Q: How can a small helical binder grip a site where water-shy leucines and prolines lie among charged arginines and glutamates? The target is a tetratricopeptide repeat protein.

Target sequence: MDLLEEYRRANFTFESGDPLGASRMLEPIVEAEPGNAAVRLLLARAYFNSAQLNRAEEQLRTLIERDPSDHYAHHVLGRTLERAGRFSEALPHLRLAAAMHRHNDYDEAVRRAEAWVGKNGGRTEYAAEQSGPEQSGPEQSGPE

Starting binder, a 68-residue minibinder: MEELEKLLKSGNLTEEQAKELVKEVVKEFDSDEAEELLKIFITAFRRSGAEHFSRMLSMLLRSLEKKQ

In silico complex, binder last:
């Protein structure tokens, strides 16, 4: 199979709003070319956009391990951790991204995460696995 | 802060010196944040060397100074 052709199809699928489908197409490409950072990053974004947050985290940590100054990988990892409600873990990555590369989106992400950490750090430790924005009440949502 | 910048400019840090620098930078941070930052920087030092570590920490320091 032509891996460049498969990558183009996966990218088209992603841009068309099917990140879950894109992630499934990208997994074998990453396995065939495990050192290809561009493909791995697209896979991480596809996981993020399809709410596969643990899988996104895994790919992003691999990228950062290989290039600790990859500001975009830090930013996306920070956003992934933020969505998982892990704000104290997210903030260092968001800070590093903003420190390495000037971008309004990076600066906003830092401010948002700082607000969450400051609000919760002085009072009650909320469970590490909670989603941050809705700390309340969803225990009554029955729809598993 | 000036002592931290002097050590970073030397560019030839031991791992023990790197740990102390990060601890100083993050001592006023929330403890969970500080712990994660320490892990990130020590991993960068061990995997990518003192030069890479110094560049990353310098960028963080510059960013923190601008916010003050």
């Amino acid at each position: 199979m032509d891996l460049l052709e498969e990558y183009r199809r996966a990218n088209f699928t992603f841009e068309s709003g099917d990140p879950l489908g894109a992630s499934r197409m990208l997994e074998p490409i990453v396995e065939a070319e495990p050192g290809n950072a561009a493909v791995r990053l697209l896979l991480a974004r596809a996981y993020f956009n399809s709410a596969q947050l643990n899988r996104a985290e895994e790919q992003l940590r691999t990228l950062i391990e290989r290039d600790p100054s990859d500001h975009y990988a830090h930013h996306v990892l920070g956003r992934t951790l933020e969505r998982a409600g892990r704000f104290s873990e997210a903030l260092p990555h968001l800070r590093l991204a903003a420190a390495m590369h000037r971008h309004n989106d990076y600066d906003e992400a830092v401010r948002r995460a700082e607000a969450w950490v400051g609000k919760n750090g002085g009072r009650t430790e909320y469970a590490a696995e909670q989603s941050g924005p809705e700390q309340s009440g969803p225990e009554q949502s029955g729809p598993e | 802060m000036e002592e931290l910048e002097k050590l970073l400019k030397s560019g030839n840090l031991t791992e023990e010196q790197a740990k102390e620098l990060v601890k100083e930078v993050v001592k006023e941070f929330d403890s969970d944040e500080a712990e994660e930052l320490l892990k990130i920087f020590i991993t960068a030092f061990r995997r990518s060397g003192a030069e890479h570590f110094s560049r990353m920490l310098s960028m963080l320091l510059r960013s923190l100074e601008k916010k003050q």

A: It must cover the nonpolar surface without stranding the charges. All structures and binding effects here are computed estimates that only experiments could confirm. Each mutant is compared with the reference, the best design so far, and mutations always refer to the binder.

Q: D32 grazes target S88, while E33 rests on target L91 and P92 and forms a salt bridge with R95. How does D32H/E33V compare with the reference?

A: It falls short in predicted affinity, and no reliable pose emerges. Valine cannot keep the salt bridge, which may contribute.

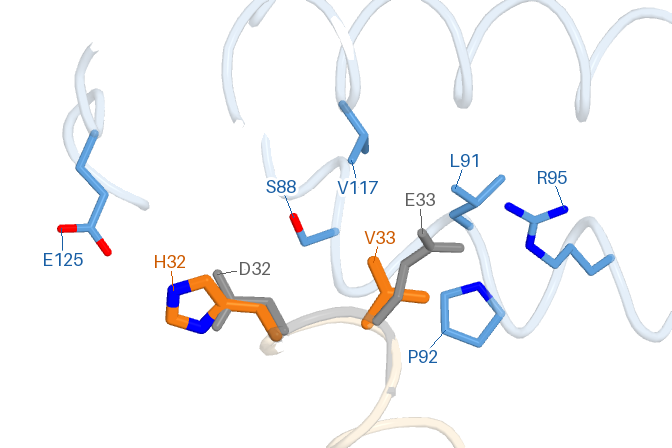
D32H/E33V overlaid on the earlier pose near target S88, P92 and R95, with old side chains gray, new ones orange and target residues blue throughout. Throughout, dashed lines are the polar contacts of just the one model drawn; a bond that most other predictions lack is treated as absent in the text.

Q: I40 lies against target H93 and L96. Say whether E33L/I40V, which also replaces the bridging glutamate, raises binding.

A: It doesn't; predicted binding drops sharply, and the pose is uncertain. Losing the charge pair and shortening a packing side chain could both hurt.

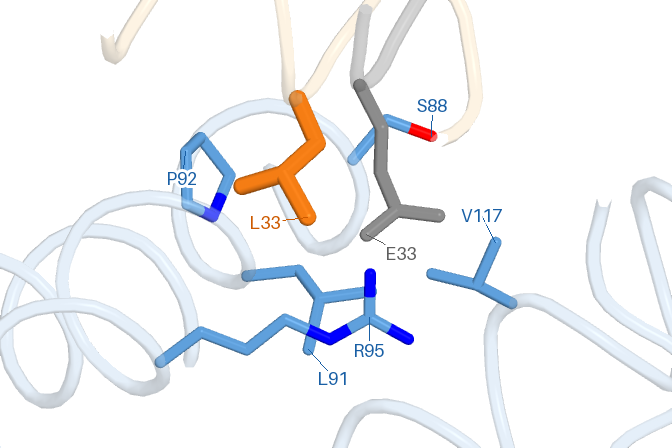
E33L beside target L91, P92 and R95.

Q: F29 just brushes target R95. E36 pairs with target R61, hydrogen-bonds to H93 and touches P92, though it sits near the like-charged E89. True or false: F29R/E36Y strengthens binding.

A: False; modelled binding is much weaker, with no trustworthy placement. Tyrosine lacks the charge that probably suits target R61.

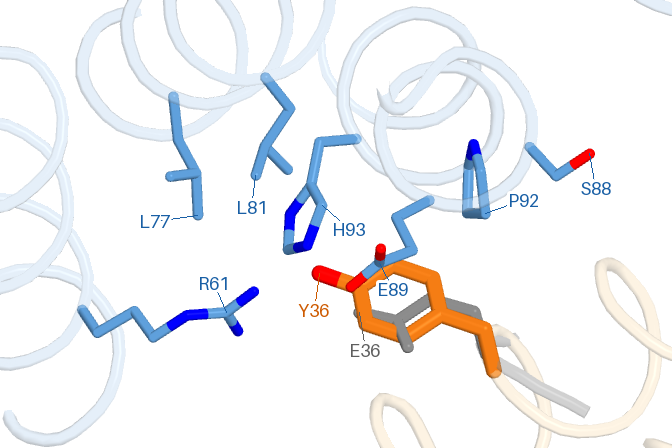
E36Y overlaid on the earlier pose near target R61, E89 and H93.

Q: R47 forms a salt bridge with target E65, and M56 contacts target P68. How does R47H/M56Y compare?

A: It is predicted to trail the reference. The pose is unresolved, so I can only suggest that rings fit less easily than these flexible chains.

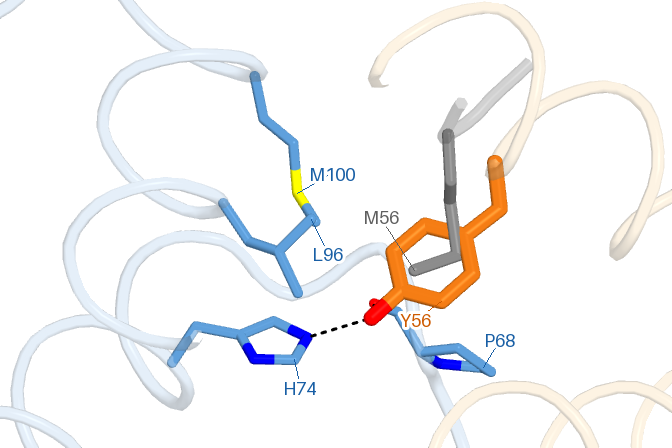
M56Y near target P68, H74 and L96.

Q: Does F29L/E36D, at the positions facing target R95 and R61, raise binding?

A: It lowers it greatly in the prediction and leaves the pose in doubt. Aspartate keeps the charge but is a carbon shorter, so reach may matter too.

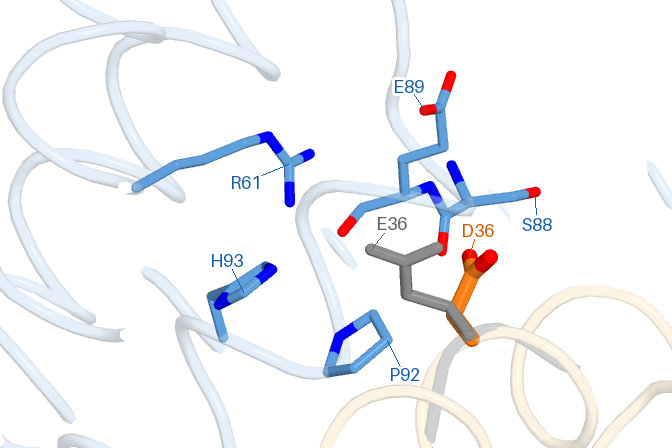
E36D overlaid on the earlier pose near target R61 and H93.

Q: F41 leans on target L96, and A44 on target P68. True or false: F41Y/A44R strengthens binding.

A: False; expected binding is far weaker, without a dependable pose. A long arginine or an added hydroxyl may fit these nonpolar contacts poorly.

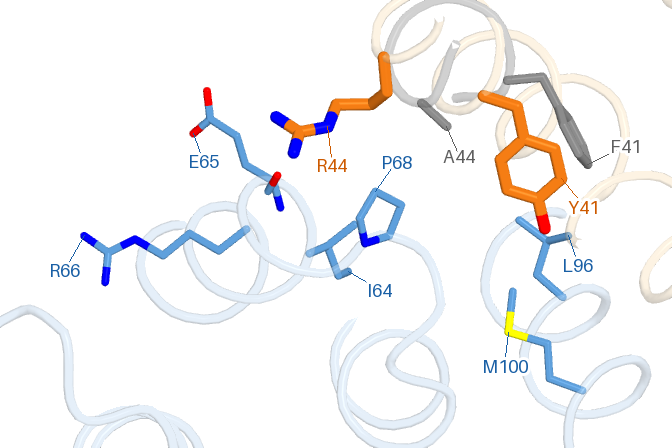
F41Y/A44R overlaid on the earlier pose near target P68 and L96.

Q: L60 lightly touches target R95, L96 and A99, and K66 sits near the like-charged target R102. How does L60R/K66M compare?

A: It falls far short in predicted affinity, with no settled placement. Putting a positive charge beside target R95 may outweigh any relief near R102.

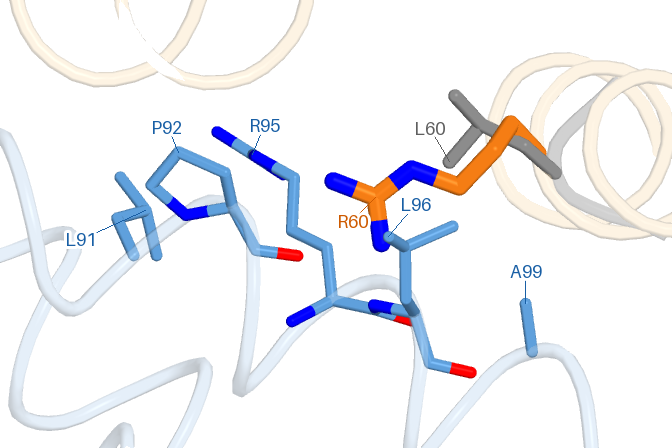
L60R overlaid on the earlier pose near target R95, L96 and A99.

Q: D30, in a loop, touches target V117. Say whether D30F/L60M, which also alters that light contact at 60, raises binding.

A: It doesn't; computed binding declines. The pose is unreliable, and the original contacts offer no clear explanation.

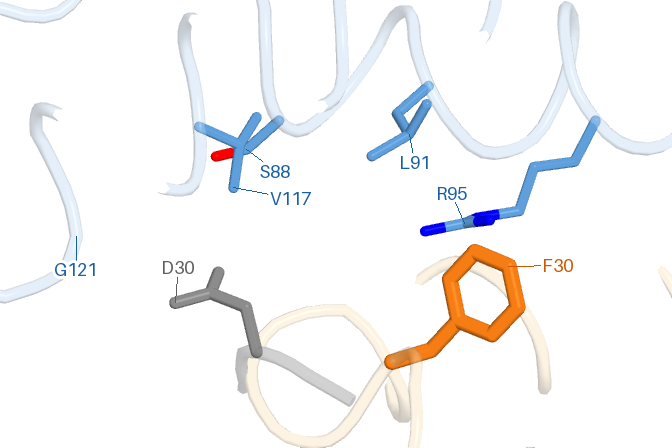
D30F overlaid on the earlier pose near target S88 and V117.

Q: Returning to the residues beside target S88 and R61, true or false: D32F/E36K strengthens binding.

A: False; modelled binding is much weaker and the arrangement uncertain. Lysine might pair with target E89, but would probably repel R61.

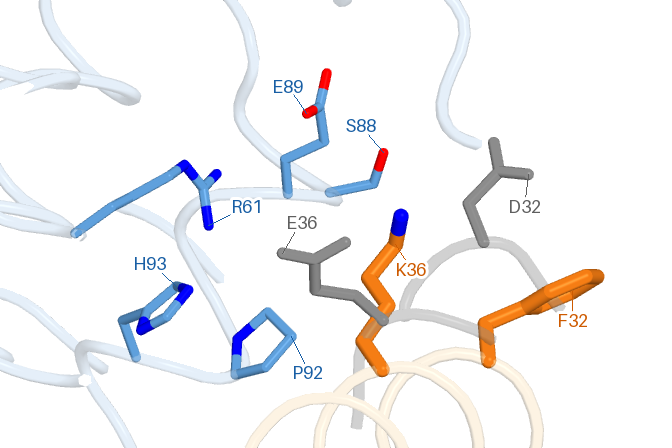
D32F/E36K near target R61, S88 and E89.

Q: How does E33R/M56F, replacing the partners of target R95 and P68, compare?

A: Its predicted affinity is far below the reference, with no credible pose. An attraction to target R95 plausibly becomes repulsion, and a ring at 56 may again be awkward.

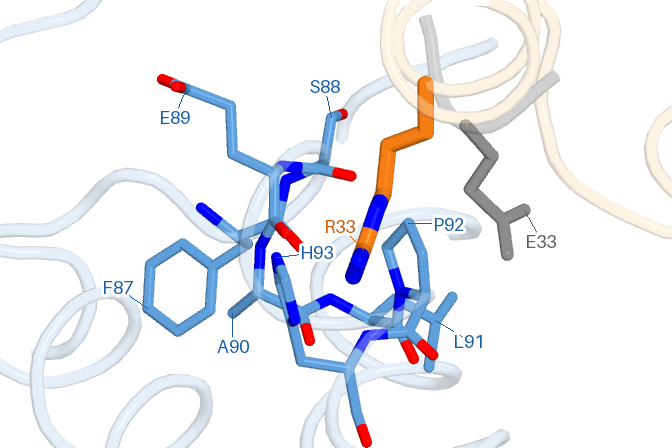
E33R overlaid on the earlier pose near target S88, L91 and P92.

Q: S63 touches target A99. Does E33Q/S63I, which also alters the partner of target R95, raise binding?

A: It lowers it, by prediction, and the pose is unclear. Glutamine keeps glutamate's shape without its charge, hinting that the charge counts, though isoleucine could also be responsible.

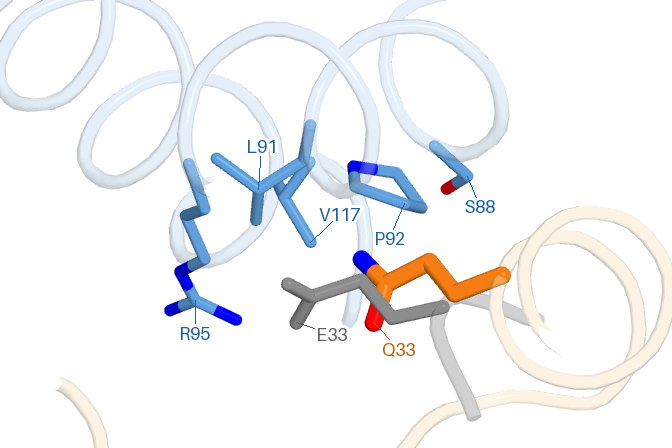
E33Q beside target L91, P92 and R95.

Q: L60 and S63 both lie by target A99, with L60 also skimming R95 and L96. True or false: L60Y/S63E strengthens binding.

A: True, predicted binding improves, and this becomes the reference. Y60 packs against target R95 and L96, while E63 covers A98 and A99 despite the nearby negative D107. A broad ring can lie along an arginine and reach a leucine too, so fuller packing is a likely reason, though neither mutation is tested alone. Binder D30 also gains a hydrogen bond to target S88, and binder R47 trades its salt bridge for contacts with target R66 and P68.

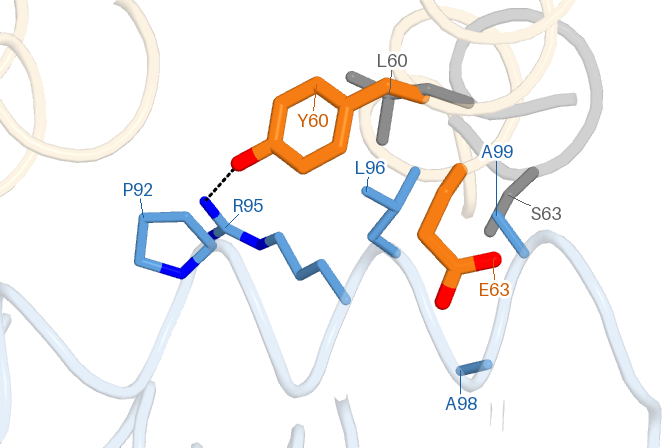
L60Y/S63E against target R95, L96, A98 and A99.

Q: E33 now touches target S88 and P92 and still pairs with R95. L37 also rests on P92. How does E33K/L37I compare?

A: It is predicted to fall far short, and cannot be placed reliably. Charge reversal beside target R95 is again a suspect, as is isoleucine's different branching.

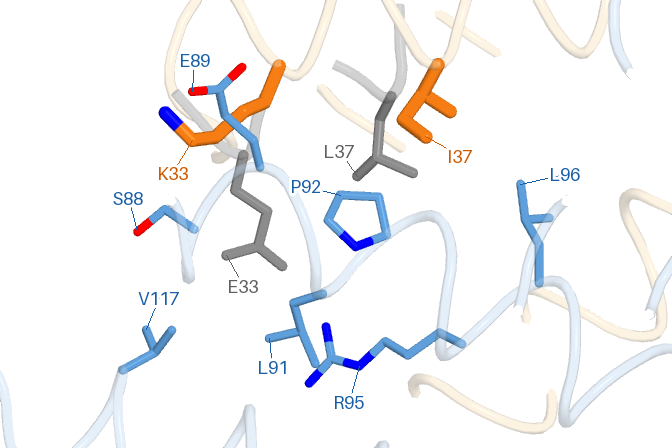
E33K/L37I near target P92, R95 and L96.

Q: Neither F29 nor K67 holds a steady target contact in this reference. Say whether F29M/K67R raises binding.

A: It does in the prediction, and both mutations carry forward. R67 forms a salt bridge with target D107 and lies on V110, and binder I40 picks up target H74. M29 makes no lasting contact, so arginine's reach and broad charged tip are the likelier, though unproven, explanation.

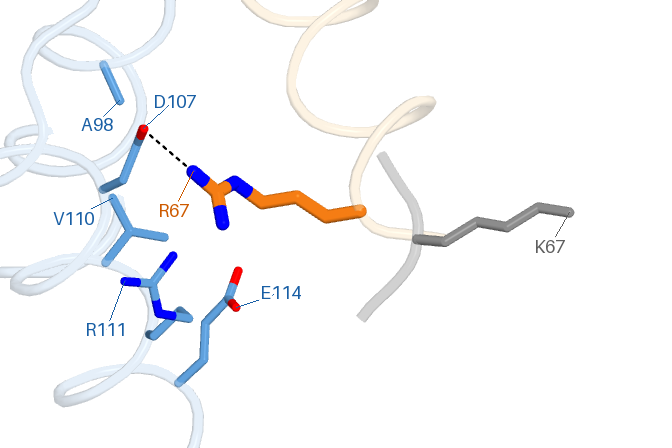
K67R near target D107, V110 and E114.

Q: I40 sits against target H74, P92 and H93. E63 covers target A98 and A99, near D107. True or false: I40L/E63H strengthens binding.

A: False; computed binding is much weaker. L40 keeps target H74 but exchanges P92 and H93 for L96. H63 keeps both alanines, adds R95 and removes the like-charge pairing with D107. Since that looks harmless, the altered fit at 40 seems the likelier cause.

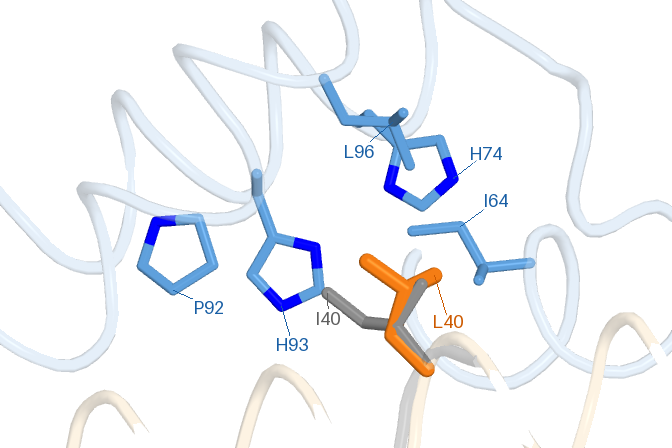
I40L among target H74, P92, H93 and L96.

Q: V22 and V26, in the binder's second helix, have no steady target contacts. How does V22I/V26A compare?

A: It outperforms the reference in predicted affinity and replaces it. Neither new residue engages the target, although binder R67 gains contact with target E114. The binder's helices may settle differently, but the contacts do not establish why it improves.

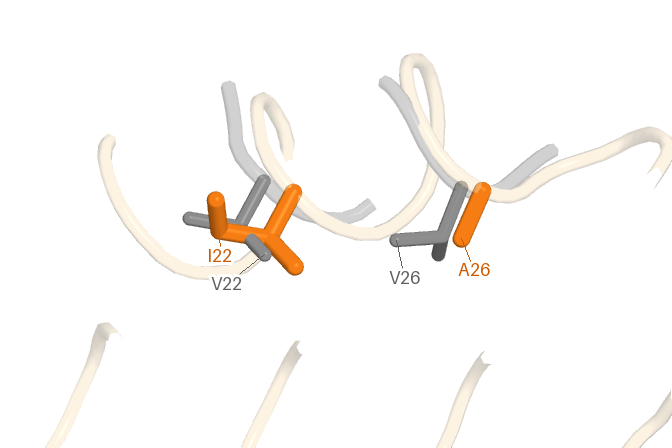
V22I/V26A, with no target residue close enough to draw.

Q: L4, in the first helix, and E51, in the fourth, also lack steady target contacts. Does L4Y/E51K raise binding?

A: It doesn't; predicted binding is essentially flat, so the reference stays. Both new residues remain off the interface, which probably explains it.

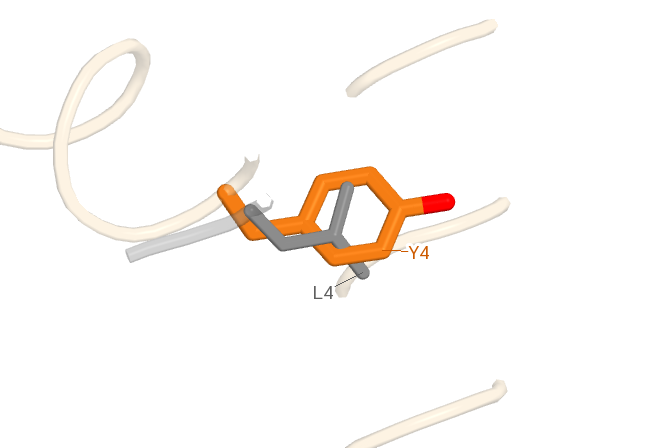
L4Y, with no target residue close enough to draw.

Q: Which design comes out best?

A: The one carrying V22I/V26A/F29M/L60Y/S63E/K67R. It is predicted to bind far better than the start, with a confidently modelled interface.

Final sequence: MEELEKLLKSGNLTEEQAKELIKEVAKEMDSDEAEELLKIFITAFRRSGAEHFSRMLSMYLRELEKRQ

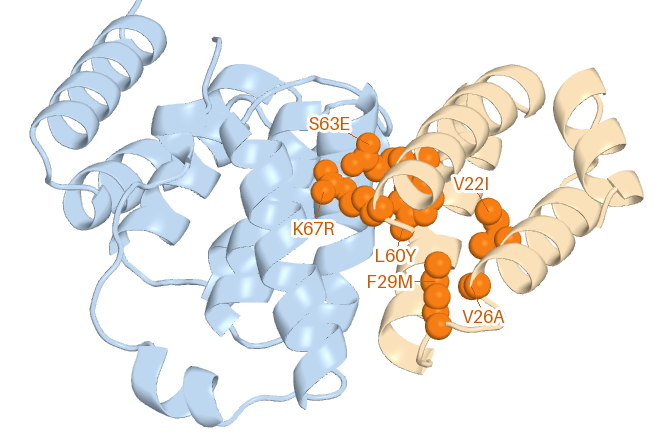
The final complex, with the target pale blue, the binder pale orange and side chains that differ from the start as orange spheres.

Q: What does this target want from a binder?

A: The predictions favor an interface carried by the binder's third and fourth helices, with glutamates at 33 and 36 pairing with target R95 and R61. Nonpolar L37, I40, A44, M56 and M59 cover the target surface formed by P68, H74, P92, L96, A99 and M100. Tyrosine at 60 suits target R95 and L96, glutamate at 63 lies over A98 and A99, and arginine at 67 reaches D107.

They disfavor removing or reversing either charge at 33 and 36, shortening 36, swapping I40 for valine or leucine, rings at 56, and arginine at 44 or 60. Mutations always come in pairs here, so each single-position preference remains an inference.